# Mutating a nanobody against an antibiotic biosynthesis monooxygenase

The starting design was a 125-residue nanobody (VHH) directed at an antibiotic biosynthesis monooxygenase from Propionibacteriales, or possibly one domain of it. All structures and outcomes here were computed, and none has been tested experimentally.

Target sequence: MEGHGIVLFVSFTARPGRAQDLQEELLALSEASLREPGCHAYLVHADLEDESRVWLYEHWASEEALHEHDQTAHVAAFVAKLPKLTEAGFDRWETALVRPD

Starting nanobody: QVQLQESGGGLVQAGGSLRLSCAASGRTSSLGAVGWFRQAPGKEREFVATIARIADGTYYTDSVKGRFTISRDNAKNTVYLQMNSLKPDDTAVYYCAAAPRYSSSLTTPEKVAYWGQGTQVTVSS

Computed backbone of the complex, before any changes:
Amino acid sequence: MEGHGIVLFVSFTARPGRAQDLQEELLALSEASLREPGCHAYLVHADLEDESRVWLYEHWASEEALHEHDQTAHVAAFVAKLPKLTEAGFDRWETALVRPD
Amino acid sequence: QVQLQESGGGLVQAGGSLRLSCAASGRTSSLGAVGWFRQAPGKEREFVATIARIADGTYYTDSVKGRFTISRDNAKNTVYLQMNSLKPDDTAVYYCAAAPRYSSSLTTPEKVAYWGQGTQVTVSS
Repeated sequence: MEGHGIVLFVSFTARPGRAQDLQEELLALSEASLREPGCHAYLVHADLEDESRVWLYEHWASEEALHEHDQTAHVAAFVAKLPKLTEAGFDRWETALVRPD
Repeated sequence: QVQLQESGGGLVQAGGSLRLSCAASGRTSSLGAVGWFRQAPGKEREFVATIARIADGTYYTDSVKGRFTISRDNAKNTVYLQMNSLKPDDTAVYYCAAAPRYSSSLTTPEKVAYWGQGTQVTVSS
């Protein structure tokens, strides 16, 4: 995990009619998260086939940076809004880059 | 493996309160959201409340909002369900449930990786 940090792939399913609201909240979350020292990337992606699906790509410098991010007020504020935006919250996979050699 | 053990069920009069506990043991770092489902006689198992691993996000089924509160004590690997203002319709077997680590919510039985054995809650009129 050390040298390359941690990459997150996150999937949200918006409630009917709420996909744009979810995207706007995620863009606000991205802006705040990018100001954190350990944030290398925080990208919001719309699914090209399922209009209710929104993806998030995150890249954190370390496990410590990710842990600190999860404890921030801007994450807590976003999570508090999730029941109005999604039926099931989100799924989040934590990964490490596999490098050649 | 993860094991979930419920406690705190019992008989209570309508209007009363109970607090359920779900203690997790084993490889608890593999868990995502943890929560509660219930099954009344003759009905399917239904979602009650869940608490996410991240920022303790909570979700409740509509019939319990304002009356039930889910919380977590990470030091004890225990999730609680405080049930206030109990009604006869709340009578059911209550099951603790845990999702895989990637899942931040647990509102459907299909996402459950581990179930507890259940604890009976009976609310008399």

Residues are numbered sequentially along each chain, without an antibody numbering scheme.

The nanobody sat on the target through two loops. In CDR2, I54 lay against the target's D70, F90 and R92, A55 against its helical A76 and V79, and Y59 against its L82 and P83. R53 formed a salt bridge with the target's E94, close to the like-charged R92.

CDR3 ran alongside a target loop and strand. Its Y102 and S104 made backbone-to-backbone hydrogen bonds with R92 and F90, respectively, and its S105 bonded to the backbone of A88. Its R101 and K111 formed salt bridges with the target's E94 and D91.

Each mutant was made from, and compared with, the best design at that point, called the parent sequence. Mutations were kept only when the mutant outranked it.

## 1. A55G and T58P

This mutant was predicted to lose much of its affinity for the target. A55 had rested on the target's A76 and V79, while T58 only grazed P83; afterwards, the nanobody could not be placed reliably. Glycine removes a methyl group and proline constrains the backbone, so either could have unsettled CDR2.

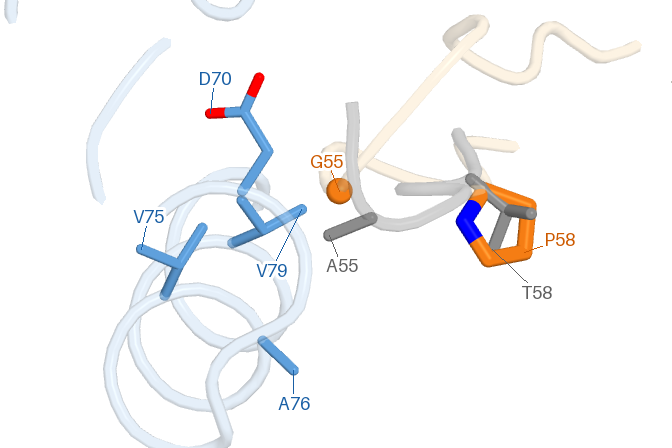
A55G and T58P laid onto the parent's pose near target D70, V75, A76 and V79, with old side chains gray, new ones orange and target residues blue. Here and below, any dashes link polar atoms that lie close in one sampled model; the text goes by what most predictions agree on, which may be fewer bonds.

## 2. Y59F

For predicted binding, Y59F was beneficial. The phenylalanine kept tyrosine's contacts with the target's L82 and P83 and also reached E87, A88 and G89. Without a hydroxyl to accommodate, the ring probably settled more closely against this loop. Y59F joined the parent sequence.

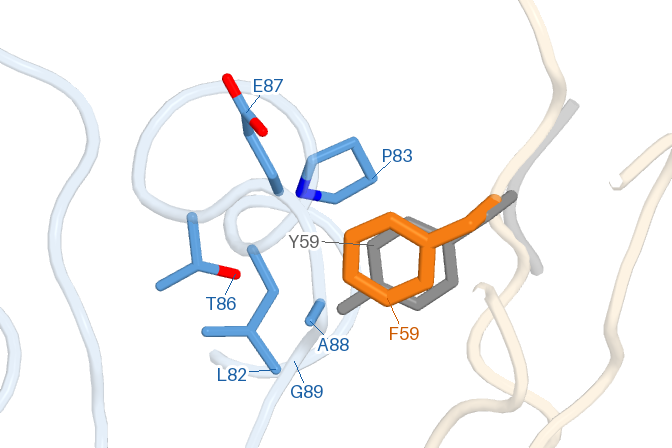
Y59F beside target L82, P83 and T86 through G89.

## 3. Y102W and S104M

Carrying Y102W and S104M, the binder formed a much stronger modelled interaction than its parent. W102 preserved tyrosine's contacts with the target's D91, R92 and W93. M104 gave up one hydrogen bond to target F90 but kept the backbone pairing and packing. Nearby, the binder's S103 gained a hydrogen bond to D91, while S105 lost its bond to A88.

Larger side chains may have buried more surface, though this mutant could not divide the credit. Both mutations were carried forward.

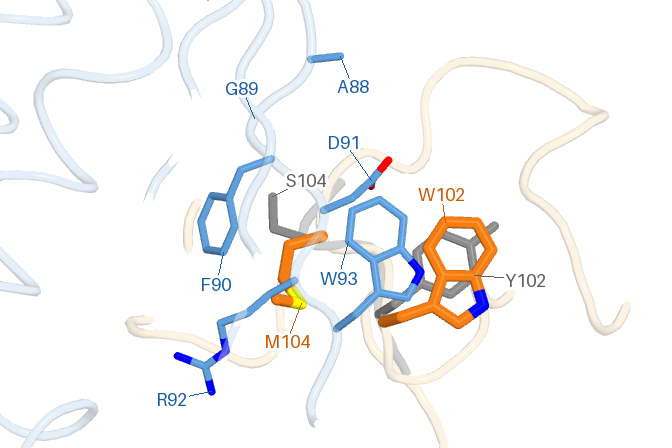
Y102W and S104M along target A88 through W93.

## 4. R53Y and I54K

Per the model, R53Y with I54K probably impaired recognition severely. No dependable binding position emerged. Tyrosine could not replace R53's salt bridge to the target's E94, and lysine put a positive charge where I54 had met target F90 and the positive R92. Either might explain the loss.

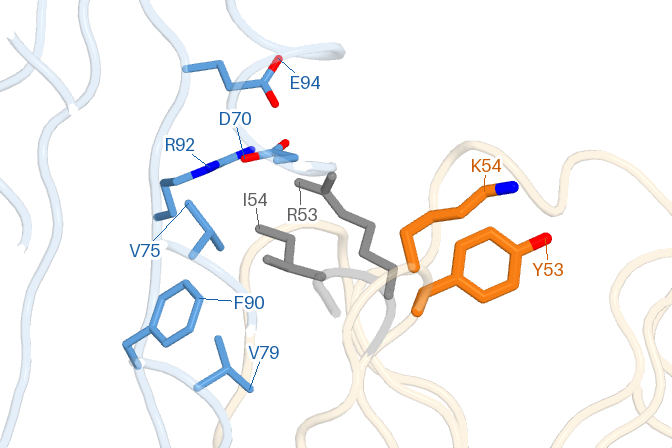
R53Y and I54K laid onto the parent's pose near target D70, F90, R92 and E94.

## 5. K111E

With K111E, the binder was greatly impaired in predicted binding, and its placement became uncertain. K111 had formed a salt bridge with the target's D91. Reversing the charge presumably turned that attraction into repulsion.

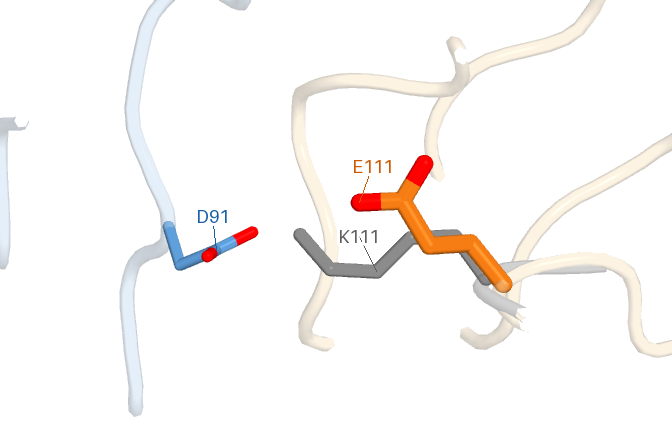
K111E with target D91.

## 6. R53K and G57Q

This mutant was expected to lose affinity sharply. The model found no convincing arrangement for the complex. Lysine kept R53's charge but lacks arginine's reach toward the target's E94, and glutamine added bulk where G57 had skimmed target V79. The two effects could not be separated.

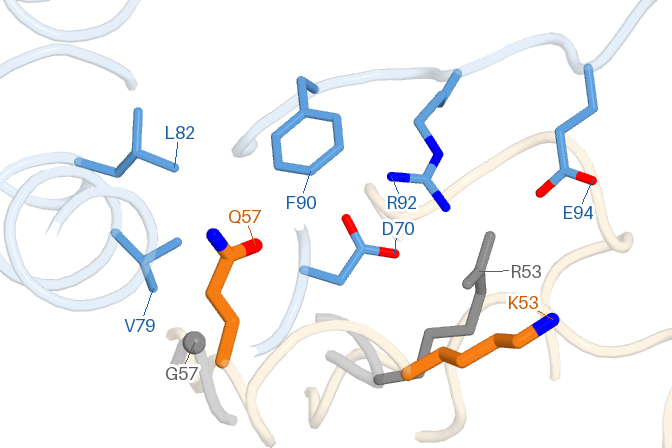
R53K and G57Q near target V79, L82, R92 and E94.

## 7. R101N and M104H

For modelled binding, R101N with M104H was very harmful. H104 retained methionine's backbone bond and packing with the target's F90. N101, however, lost the salt bridge to target E94, and the binder's R53 lost its own as well. Leaving E94 unpaired was a plausible cause, although histidine may have contributed.

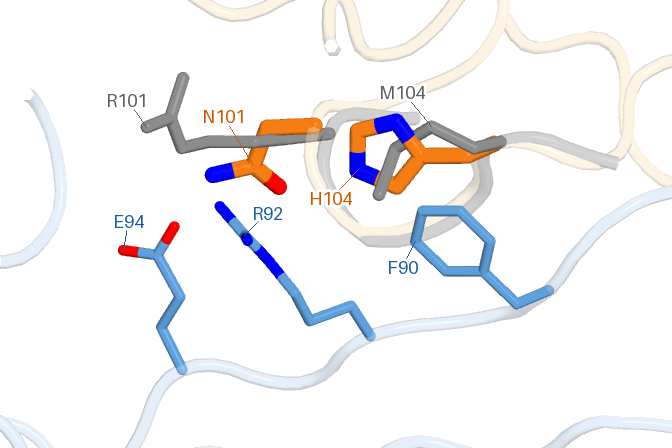
R101N and M104H with target F90, R92 and E94.

## 8. V34M and F59Y

Carrying V34M and F59Y, the binder formed a far weaker predicted interaction. Position 34, in CDR1, made no lasting target contact with either side chain. Y59 kept the ring's contacts and added hydrogen bonds to the target's T86 and G89 backbone, while the binder's S103 lost its bond to D91.

New hydrogen bonds need not repay the cost of taking a hydroxyl out of water. That reading fitted mutant 2, but V34M could also have disturbed the nanobody itself.

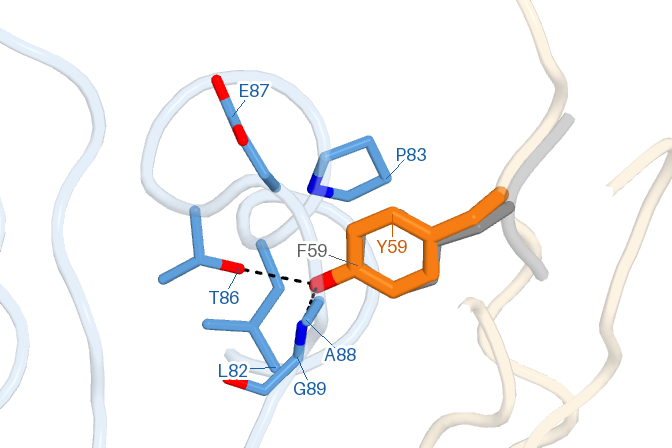
F59Y beside target L82, P83, T86 and G89.

## 9. W102L

Per the model, W102L probably did serious damage to recognition. Tryptophan had lain against the target's D91 and W93 and paired with the R92 backbone. Leucine only brushed R92 and W93, and the binder's R53 also lost its bridge to E94. A broad aromatic ring seemed necessary to seat CDR3 along the strand.

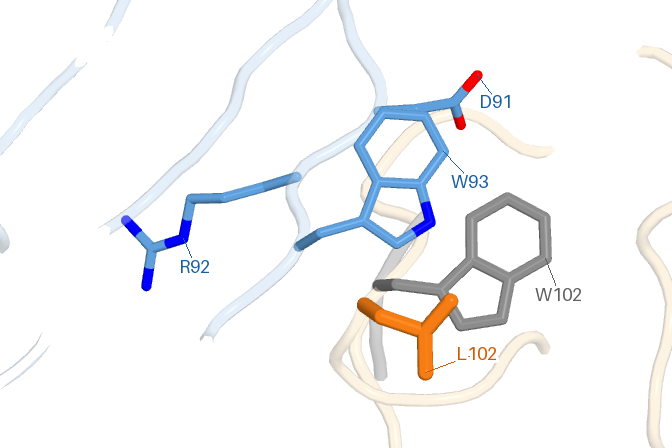
W102L with target D91, R92 and W93.

## 10. G57S and T58Q

With G57S and T58Q, the binder was impaired in predicted binding relative to its parent. Both positions remained marginal: S57 lightly touched the target's L82 as well as V79, and Q58, like threonine, grazed P83. The contacts did not explain the decline.

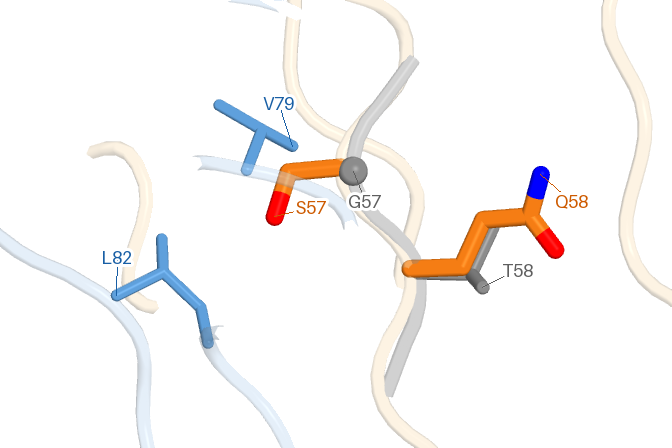
G57S and T58Q near target V79 and L82.

## 11. L106F

The L106F mutant was predicted to lose a great deal of affinity. Both side chains scarcely met the target's A88. Elsewhere, the binder's F59 lost contact with target E87, and its S105 with G89 and D91. The larger ring may have acted indirectly by shifting CDR3.

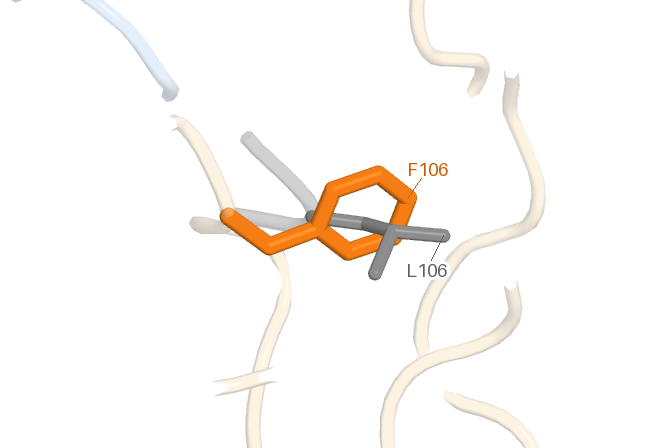
L106F, with no target residue close enough to be drawn.

## 12. A52L and W102Y

For computed binding, A52L with W102Y was beneficial. Alanine had made no consistent target contact, whereas L52 just reached the target's L82 and F90. Y102 kept tryptophan's contacts, including the backbone bond to R92. The binder's M104 now also lay against R92, and its S105 regained the hydrogen bond to A88 while leaving G89 and F90.

Leucine may have filled a hydrophobic gap, but neither mutation was isolated. Both entered the parent sequence.

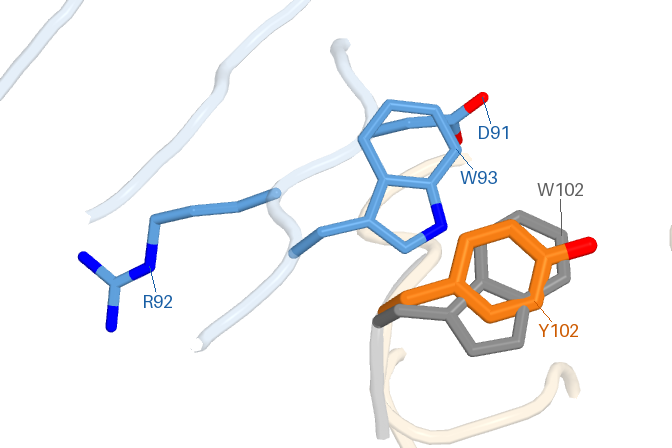
W102Y with target D91, R92 and W93.

## 13. S103T

Carrying S103T, the binder formed a much weaker modelled interaction. Serine had hydrogen-bonded to the target's D91; threonine only brushed F90 and D91. The neighbouring Y102 and M104 lost their contacts with D91 and the side of R92, respectively. Threonine also has a hydroxyl, so its extra methyl probably crowded this stretch.

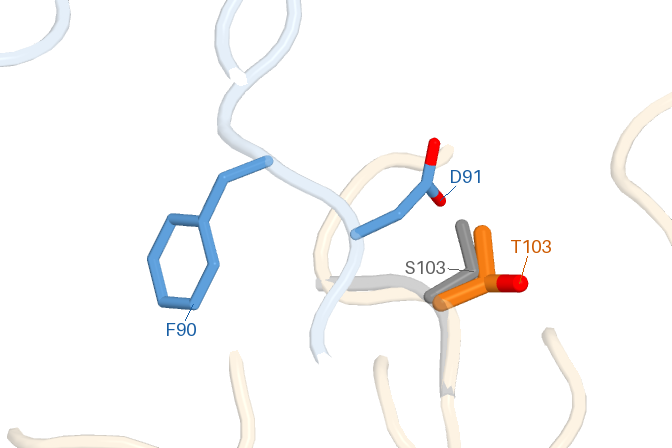
S103T with target F90 and D91.

## 14. I54Q and F59M

Per the model, I54Q with F59M probably impaired recognition badly, leaving no trustworthy placement. I54 had lain against the target's D70 and F90, and F59 across L82, P83 and the following loop. Making the first polar and replacing the second's ring with a flexible chain could each have undermined CDR2.

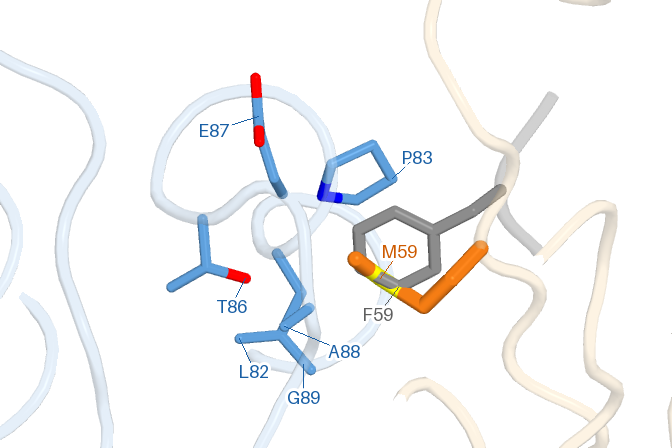
F59M beside target L82, P83 and T86 through G89.

## 15. I54T

With I54T, the binder was severely impaired in predicted binding. Again it had no well-defined position on the target. Threonine branches like isoleucine but is shorter and polar, suggesting that the site beside the target's D70 and F90 needed hydrophobic bulk. Mutants 4 and 14 may have suffered for the same reason.

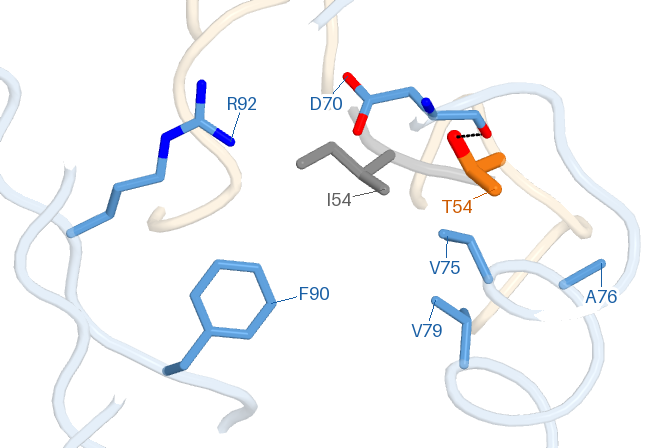
I54T near target D70, V79, F90 and R92.

## 16. A55Y and T107V

This mutant was expected to lose considerable affinity. V107 met the target's A88 just as threonine had. Y55 kept alanine's contact with target V79, left A76, reached V75 and hydrogen-bonded to D70. Meanwhile, the binder's I54, F59 and M104 lost contact with F90, E87 and R92, respectively. The ring may have pushed CDR2 out of position, though T107V could share the blame.

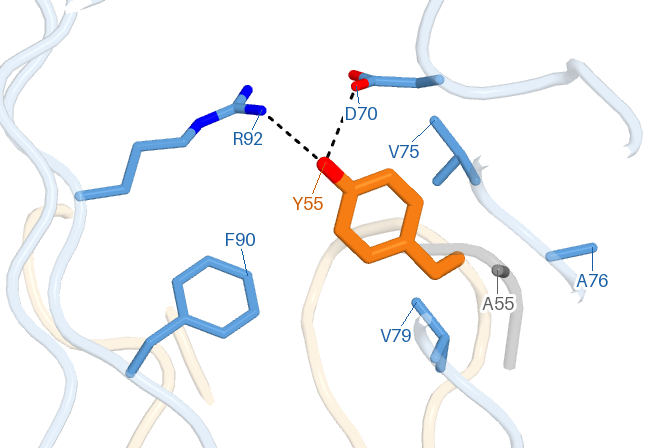
A55Y near target D70, V75, A76 and V79.

## 17. A55I

For predicted binding, A55I was very harmful. Despite being larger, isoleucine touched only the target's V79, where alanine had also met A76, and the binder's M104 lost contact with R92. The space against this helix apparently suited a methyl group best, consistent with the glycine and tyrosine mutants.

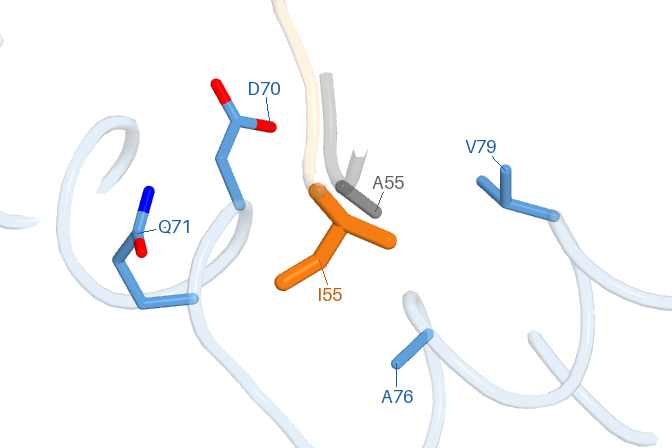
A55I near target D70, Q71, A76 and V79.

## 18. M104S

Carrying M104S, the binder formed a far weaker predicted interaction. Serine kept the backbone bond and packing with the target's F90 but did not reach R92. This single reversion supported a real contribution from methionine in mutant 3, probably because its long nonpolar chain covered more of the strand.

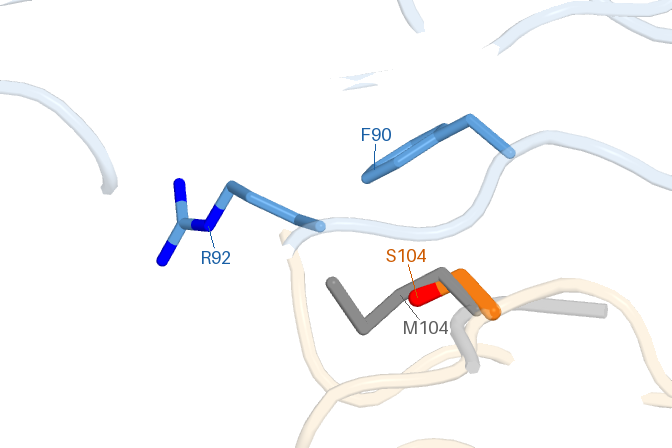
M104S with target F90 and R92.

## 19. I54M

Per the model, I54M probably impaired recognition greatly. Methionine kept contact with the target's F90 but exchanged D70 for V75 and V79. The binder's M104 lost R92, and its K65 came near the like-charged target R15. Hydrophobicity alone was seemingly insufficient at position 54; isoleucine's compact, branched shape appeared to matter too.

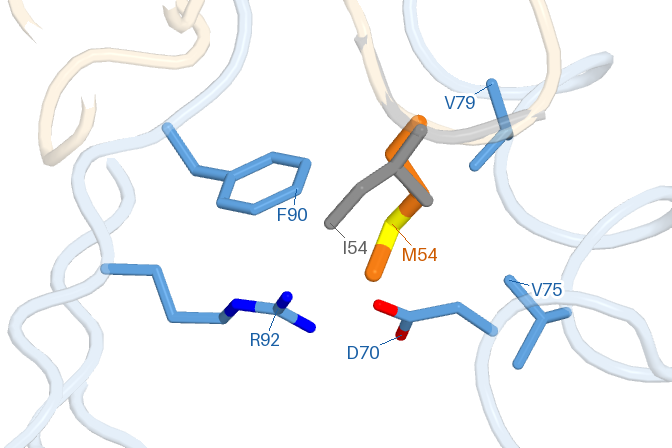
I54M near target D70, V75, V79, F90 and R92.

## The resulting design

The best design was mutant 12, which differed from the start by A52L, Y59F and S104M, with position 102 back to tyrosine. Its predicted binding was far better than the starting design's, and its interface was modelled with confidence.

Final nanobody: QVQLQESGGGLVQAGGSLRLSCAASGRTSSLGAVGWFRQAPGKEREFVATILRIADGTFYTDSVKGRFTISRDNAKNTVYLQMNSLKPDDTAVYYCAAAPRYSMSLTTPEKVAYWGQGTQVTVSS

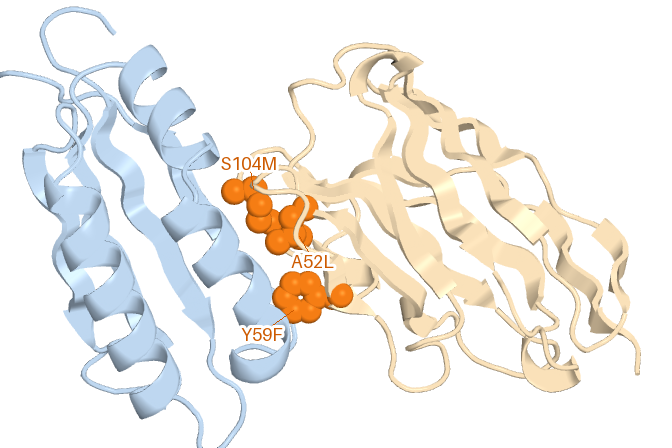
The whole final complex, with the target pale blue, the binder pale orange and side chains that differ from the start as orange spheres.

## What the predictions favor

Along the target's F90 to W93, the predictions favor a CDR3 that pairs backbone to backbone. It works best with an aromatic residue at binder position 102, a small serine at 103 bonding to target D91, and methionine at 104 covering target F90 and R92. The binder's S105 and T107 meet the adjoining A88.

Against the target's helices and loop, they favor closely fitted nonpolar side chains in CDR2: isoleucine at 54, alanine at 55 and phenylalanine at 59. Leucine at 52 may help, but was never tried alone.

They also favor positive partners for the target's acids, K111 for D91 and, less directly shown, R101 for E94. The binder's R53 is less clear, since its salt bridge was absent from the final model and it was only replaced alongside other mutations.

The changes to avoid are a negative charge at 111, loss of the ring at 102, a short side chain at 104, polar or unbranched residues at 54, and extra bulk at 55, 103 or 106. New hydrogen bonds did not rescue the mutants carrying tyrosine at 55 or 59, so the predictions favor preserving the fit of both loops over adding individual bonds.